Interviewer: How does a nanobody grip a helical surface where hydrophobic side chains lie among positively charged arginines and lysine? That is the problem on CasB, a CRISPR Cascade subunit from Nocardiopsaceae.

The target sequence: MTQPPTNESRTDLETAVGAAVDRRVGSLQGGYIADTSSAVSALAQLRGGAGKLPHDTPELWGLTCDIADYTRPGWSEEDEKQADTAVHIALTLYALHQQSHREHRMHQRPSRNNGRPRNHDVGRAVRALMSGPEIDEPLRQRLVQAGKATSVATLAFRLRGIVQLLRRDAIPLDYGLLADHLFMWQRPGGRGRVRAAWGRGFTAHRPAPSGDPADTDSDAETEADSESAHPTK

The starting nanobody, numbered sequentially rather than by an antibody scheme: EVKLVESGGGLVQPGGSLRLSCAASGSISYFLKMGWYRQTPGKQRDLVADIEFFDSTKYGDSVKGRFTISRDNTKNTVYLQMNSLKPEDTAVYYCYGQKDEDTAYWGQGTQVTVSS

Backbone model:
């Protein structure tokens, strides 16, 4: 008998890769909302790398994280390369996502609601693009195709398409968690674990707006400036 | 609540084929996984095959290469194509659907008998 996957998404929030990305994105986000010229300039440059790999955009290497913030003693060169790739993809996708959102945070850490964390993973974010209980099959297929990617390059490209939709509707994502998922993806057995986490995020249906998904976006609801149909929940 | 109804079981000769169907009363598009288990008298249910949300499949060791699981979300139906059947495949086959971490459904089972 095969056991279903366990609650792995919560433990992923504590890795060095996700922590470094969360810290860097938080600084960029605060600066962007405050309209500092350095943050606006950094995000404009990073946007050009969205959906690409680090070796395709060497001009961006100085804008990401300090390598010491997310590497550990004893890592191989391959471990470091995988971490660099995860960091780059997450930061450049964040830059695309935050574009034109001067008053909303597109990067959000999990909220706590009644003792249960509410992860802003890719699966949950895609489900949030659907306004009702019915499944939008074309949107579901975007998530399925991203999860079926056989290379990190294809995954990055497909995630870029999803992030463009998230930006349009001002749906937040946890970019620290995304970085950890991208790192895990590249490791043995990691693709299945990431897909399980995204499937769980997508299928976690909640009742009425006093329920779980709406509570995680309460700050965005008070600062709704870009979406015309973003419902309060 | 989703109800799962199996069909396609029956008596077949060794080396023959059967196709099982599992019709769901509601949408299976968002289920974490759908699949088939089988049980012989006095034994626990064993995984035959499953297909998860991202269409990745798993098979029990004794059926790999002979059985194929698929699904059609537009018909809310999961299929099990069983080829090169052996007497050891004789069992009650149960459809299984896991909607999320907390919720799963089982069909009532369909008998497959492989005998000469």
């Amino acid at each position: 008998m095969t056991q279903p996957p366990t609650n792995e998404s919560r433990t992923d929030l504590e890795t060095a890769v996700g922590a470094a990305v969360d810290r860097r994105v938080g600084s960029l986000q605060g600066g962007y909302i405050a309209d500092t010229s350095s943050a606006v300039s950094a995000l404009a440059q990073l946007r050009g790398g969205a959906g690409k790999l680090p070796h395709d955009t060497p001009e961006l290497w100085g804008l990401t994280c300090d390598i010491a913030d997310y590497t550990r003693p004893g890592w191989s060169e391959e471990d470091e390369k995988q971490a660099d790739t995860a960091v780059h993809i997450a930061l450049t996708l964040y830059a695309l996502h935050q574009q034109s959102h001067r008053e909303h945070r597109m990067h959000q850490r999990p909220s706590r609601n009644n003792g249960r964390p509410r992860n802003h993973d890719v699966g949950r974010a895609v489900r949030a693009l659907m306004s009702g209980p019915e499944i939008d099959e074309p949107l579901r297929q975007r998530l399925v195709q991203a999860g079926k990617a056989t290379s990190v390059a294809t995954l990055a490209f497909r995630l870029r398409g999803i992030v463009q939709l998230l930006r349009r509707d001002a749906i937040p994502l946890d970019y620290g968690l995304l970085a950890d998922h991208l790192f895990m993806w590249q490791r043995p057995g990691g693709r299945g674990r990431v897909r399980a986490a995204w499937g769980r995020g997508f299928t976690a249906h909640r009742p009425a707006p006093s329920g779980d998904p709406a509570d995680t976006d309460s700050d965005a609801e008070t600062e709704a400036d870009s979406e015309s149909a973003h419902p309060t929940k | 609540e989703v109800k799962l109804v199996e069909s396609g079981g029956g008596l077949v000769q060794p080396g023959g084929s059967l196709r099982l169907s599992c019709a769901a009363s509601g949408s299976i598009s968002y289920f974490l996984k759908m699949g088939w288990y089988r049980q012989t008298p006095g034994k626990q249910r064993d995984l035959v095959a499953d297909i998860e949300f991202f269409d990745s499949t798993k098979y029990g060791d004794s059926v790999k290469g002979r059985f194929t699981i698929s699904r059609d979300n537009t018909k809310n139906t999961v299929y099990l194509q069983m080829n090169s059947l052996k007497p050891e495949d004789t069992a009650v086959y149960y459809c299984y659907g896991q909607k999320d971490e907390d919720t799963a459904y089982w069909g009532q089972g369909t008998q497959v008998t492989v005998s000469s």

Designer: All structures and changes in binding here are computed, and none has been checked by measurement. Each mutant is compared with the parent, the best design so far. Substitutions are always in the nanobody.

Interviewer: What about p.Ser29Ile in CDR1, where the serine's backbone hydrogen-bonds to target Arg140?

Designer: It is expected to make little difference, so the parent stays. Ile29 rests against target Ile135 and Arg140, and binder Phe53 gains a backbone hydrogen bond to Arg140. But the pose shifts and binder Asp55 loses its salt bridge to target Lys148, perhaps cancelling the gains.

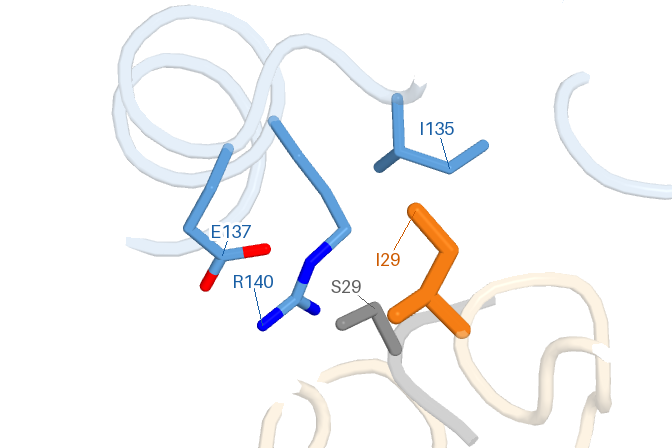
p.Ser29Ile near target Ile135, Glu137 and Arg140, with the old side chain gray, the new orange and the target blue. In every panel, a dashed line is a polar contact in that particular model; some don't hold up in repeat predictions, and the text doesn't count them.

Interviewer: And p.Phe53Lys with p.Phe54Leu in CDR2? Phe53 touches target Arg140, Leu143 and Phe202; Phe54 touches Leu143, Val144, Gly147, Arg195 and Trp198.

Designer: That pair is expected to hurt, and no reliable pose emerges. Lysine brings positive charge toward Arg140, while leucine offers less surface than a ring. Either could be responsible.

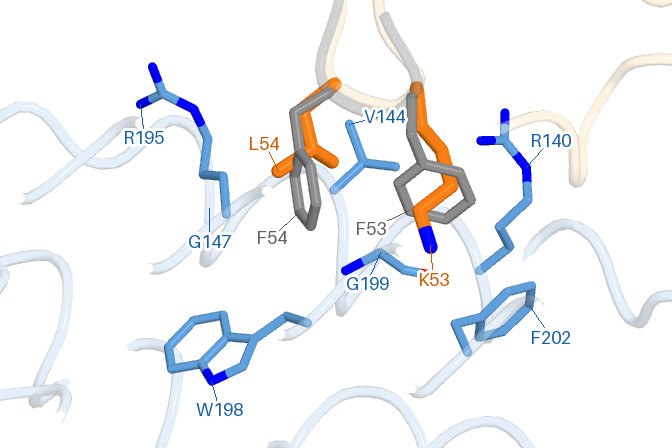
p.Phe53Lys and p.Phe54Leu overlaid on the parent's pose, near target Arg140, Val144, Trp198 and Phe202.

Interviewer: Take p.Leu32Gly with p.Asp100Thr. Leu32 in CDR1 lies against target Gly199, Arg200 and Thr203, and Asp100 in CDR3 grazes Thr203.

Designer: The prediction is that they hurt. The nanobody's placement becomes uncertain. Removing leucine's side chain plausibly leaves a gap, though the threonine may contribute.

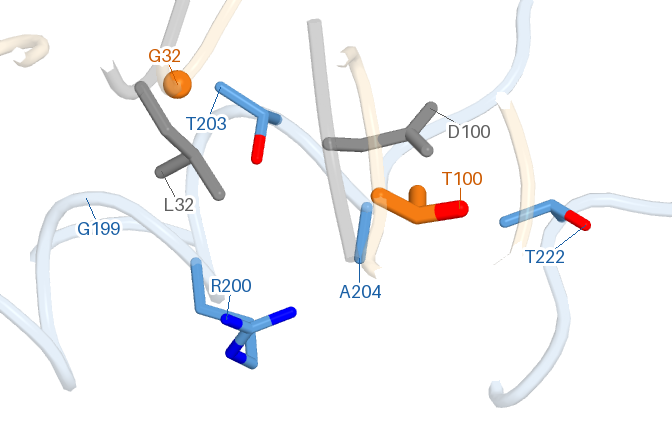
p.Leu32Gly and p.Asp100Thr near target Gly199, Arg200 and Thr203.

Interviewer: What of p.Met34Ile with p.Glu52Asp? Met34 has no steady target contact, and Glu52 only brushes target Arg195.

Designer: These are expected to help, and the mutant becomes the parent. Neither new residue touches the target consistently, and binder Phe54 loses contact with target Trp198, so the contacts don't explain the gain.

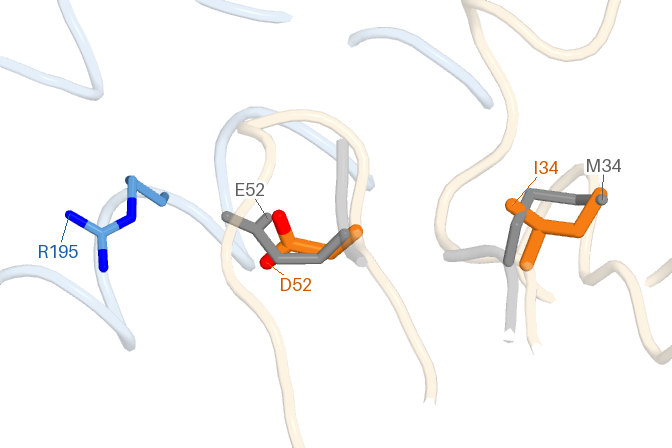
p.Met34Ile and p.Glu52Asp, shown with target Arg195.

Interviewer: Now p.Phe54Tyr with p.Glu101His. Phe54 still meets target Leu143, Val144, Gly147 and Arg195, while Glu101 in CDR3 leans on target Arg200 and forms a salt bridge with it.

Designer: This mutant is expected to hurt badly. There is no dependable pose to inspect. Tyrosine's hydroxyl may be hard to bury there, or histidine may suit Arg200 poorly.

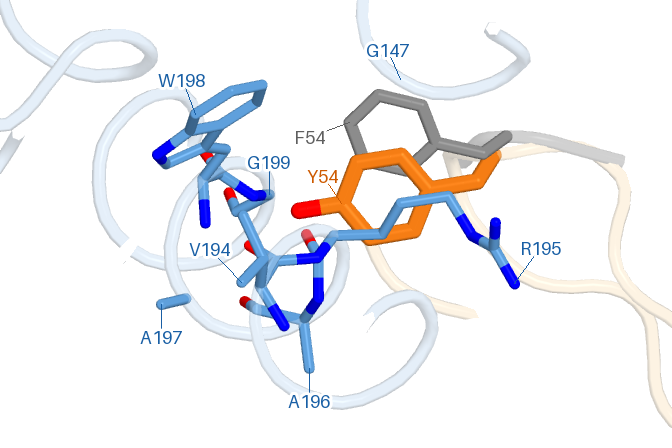
p.Phe54Tyr overlaid on the parent's pose, near target Gly147, Arg195 and Trp198.

Interviewer: How about p.Asp55Glu with p.Glu101Gln? Those residues form salt bridges with target Lys148 and Arg200, respectively.

Designer: Together they are expected to help, and both carry forward. Glu55 keeps its bridge and also reaches target Val144, probably thanks to its extra methylene. Gln101 still lies against Arg200, so that charge pairing appears dispensable.

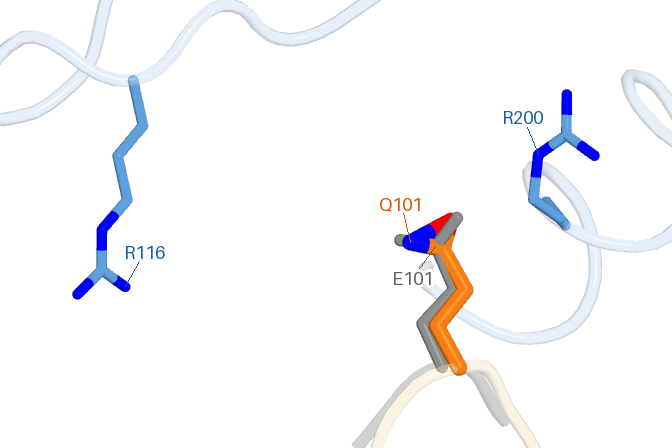
p.Glu101Gln near target Arg116 and Arg200.

Interviewer: Consider p.Leu32Asp with p.Glu55Gly. Leu32 covers target Gly199, Arg200 and Thr203; Glu55 holds Val144 and Lys148.

Designer: We expect them to hurt severely. The complex cannot be modelled with confidence. Aspartate puts charge where leucine supplied nonpolar packing, and glycine cannot form a salt bridge, so both are suspects.

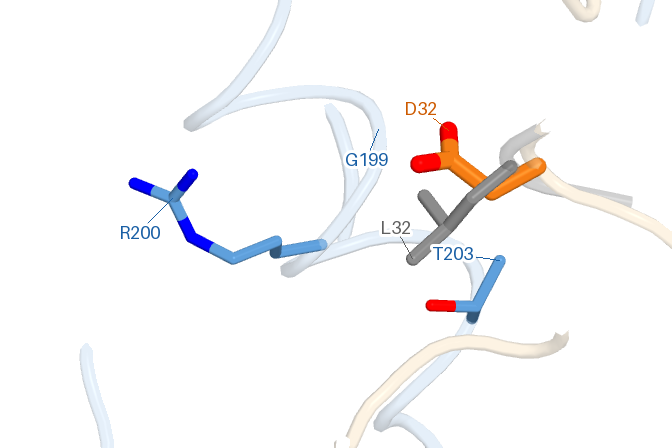
p.Leu32Asp overlaid on the parent's pose, near target Gly199, Arg200 and Thr203.

Interviewer: And p.Tyr30Leu with p.Asp100Ser? Tyr30 in CDR1 contacts target Ile135 and Phe202, while Asp100 skims Thr203.

Designer: No real change is expected, and the parent stands. Leu30 keeps the tyrosine's partners, suggesting the ring is unnecessary, while Ser100 has no steady contact. Binder Ser29 gains contact with target Ile135 and a hydrogen bond to Glu137, and binder Phe53 a backbone hydrogen bond to Arg140, without net benefit.

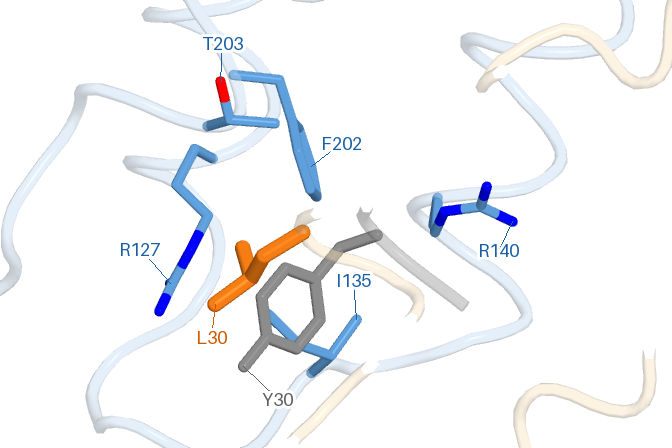
p.Tyr30Leu near target Ile135, Arg140 and Phe202.

Interviewer: What about p.Glu55Asp with p.Asp100Glu? Glu55 engages target Val144 and Lys148, and Asp100 is at the edge of Thr203.

Designer: Although both keep their charge, they are expected to hurt greatly. The pose shifts, Asp55 scarcely reaches its partners, and Glu100 only grazes Thr203. Binder Gln101 also leaves target Arg200. Reach at 55 may matter, but aspartate makes the bridge in the starting design, so length alone is an incomplete explanation.

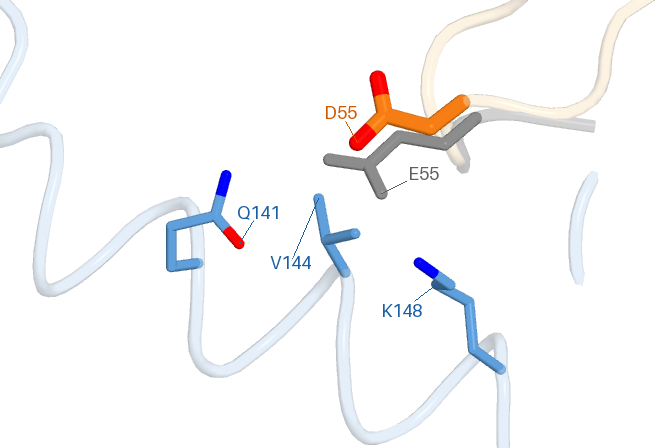
p.Glu55Asp near target Gln141, Val144 and Lys148.

Interviewer: Take p.Leu32Tyr with p.Lys99Gln. Leu32 spans target Gly199, Arg200 and Thr203, and Lys99 in CDR3 lightly touches Thr203.

Designer: The expectation is that they hurt. In a shifted pose, Tyr32 keeps only Arg200, Gln99 brushes Thr203 and Arg206, and binder Gln101 loses Arg200. The ring may be too bulky for leucine's place.

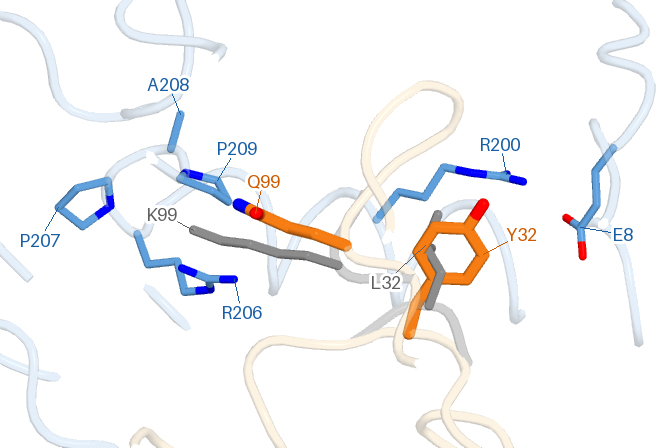
p.Leu32Tyr and p.Lys99Gln near target Arg200 and Arg206, with the parent overlaid on the new pose.

Interviewer: How do p.Phe53Trp and p.Asp100Tyr fare? Phe53 now sits among target Arg140, Leu143, Val144 and Phe202; Asp100 just reaches Thr203.

Designer: They are expected to hurt. Trp53 keeps those partners and adds a backbone hydrogen bond to Arg140, while Tyr100 makes only glancing contact. The pose moves, however, separating binder Ser29's backbone from Arg140 and binder Gln101 from Arg200. Extra bulk may displace the neighbouring loops.

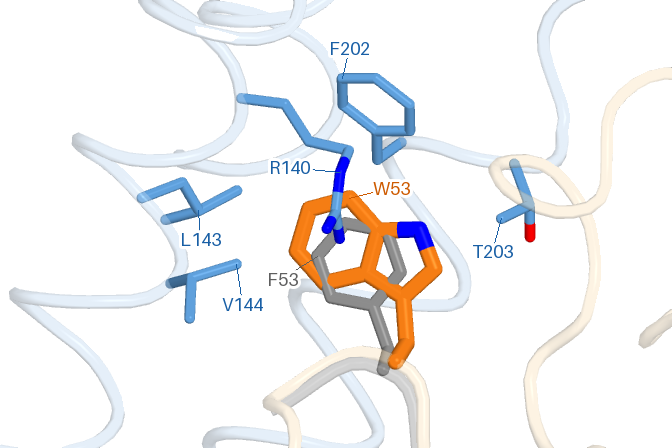
p.Phe53Trp near target Arg140, Leu143, Val144 and Phe202.

Interviewer: And p.Tyr30Gly alone, where the tyrosine rests on target Ile135 and Phe202?

Designer: It is expected to help, making this the new parent. Gly30 only skims Arg140, Phe202 and Thr203, and the pose shifts. Since leucine there, paired with Ser100, changes little, glycine's small size or flexibility may let the loop settle better.

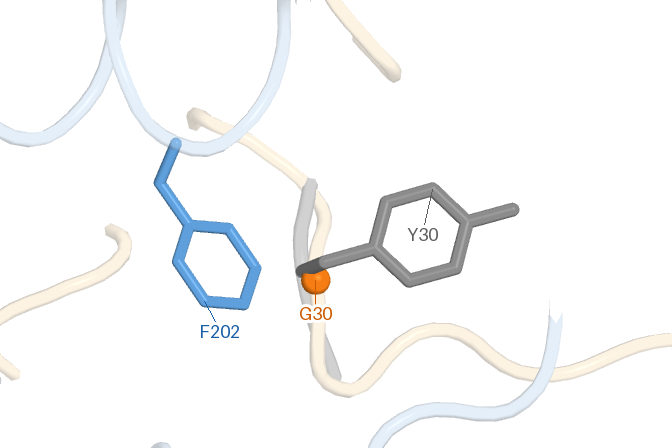
p.Tyr30Gly near target Phe202, with the parent overlaid on the new pose.

Interviewer: What of p.Leu32His with p.Phe53Tyr? Leu32 meets target Gly199, Arg200 and Thr203; Phe53 meets Arg140, Leu143, Val144 and Phe202.

Designer: Expect these to hurt sharply. No credible pose is found. Both introduce polar groups where nonpolar side chains fit, which may be costly, but their effects cannot be separated.

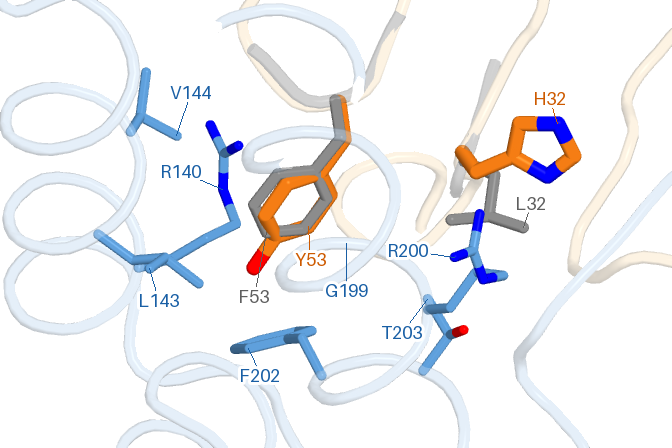
p.Leu32His and p.Phe53Tyr overlaid on the parent's pose, near target Arg140, Leu143, Arg200 and Phe202.

Interviewer: And p.Ser29Ile with p.Asp52Glu? Ser29 touches target Arg140 and hydrogen-bonds to it through the backbone, while Asp52 has no steady partner.

Designer: The pair is expected to help and is kept. The pose shifts, Ile29 settles against target Ile135, and binder Phe53 gains target Gly199. Glu52, the original residue, makes no steady contact. Isoleucine changes little in the starting design, so it may benefit from the absence of Tyr30, which also touched Ile135, although Glu52 could contribute.

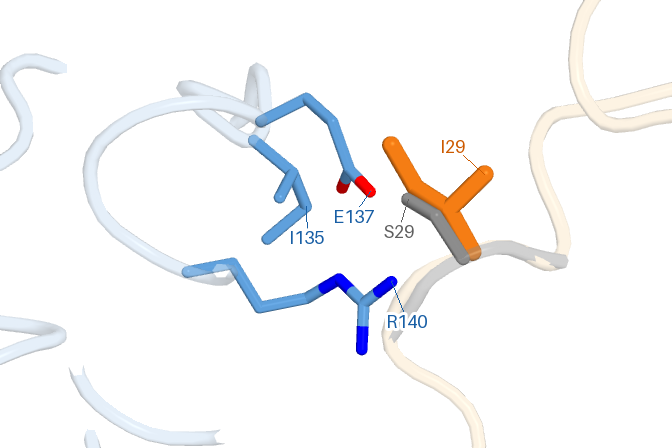
p.Ser29Ile near target Ile135, Glu137 and Arg140.

Interviewer: Which design comes out best?

Designer: That one, carrying p.Ser29Ile, p.Tyr30Gly, p.Met34Ile, p.Asp55Glu and p.Glu101Gln. It is predicted to bind far better than the start, with moderate confidence in the interface.

Its sequence: EVKLVESGGGLVQPGGSLRLSCAASGSIIGFLKIGWYRQTPGKQRDLVADIEFFESTKYGDSVKGRFTISRDNTKNTVYLQMNSLKPEDTAVYYCYGQKDQDTAYWGQGTQVTVSS

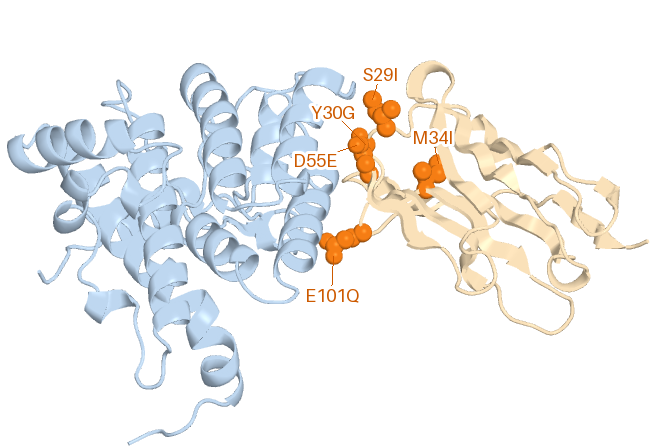
The whole final complex, with the target pale blue, the nanobody pale orange and side chains that differ from the start as orange spheres.

Interviewer: So what does this target want from a binder?

Designer: The predictions favor a hydrophobic centre. Binder Phe53 and Phe54 cover the helical patch around target Leu143, Val144, Trp198 and Phe202, with Leu32 against Gly199 and Thr203. In CDR1, they favor Ile29 on target Ile135, beside a glycine at 30.

Around that centre, they favor polar side chains. Binder Glu55 pairs with target Lys148 and hydrogen-bonds to Gln141, Asp100 pairs with Arg206 in the final model, and neutral Gln101 suffices against Arg200.

They argue against shortening the side chain at 55, and against changing the size or raising the polarity at 32, 53 and 54. Those warnings all come from paired substitutions, so each is tentative for any single position.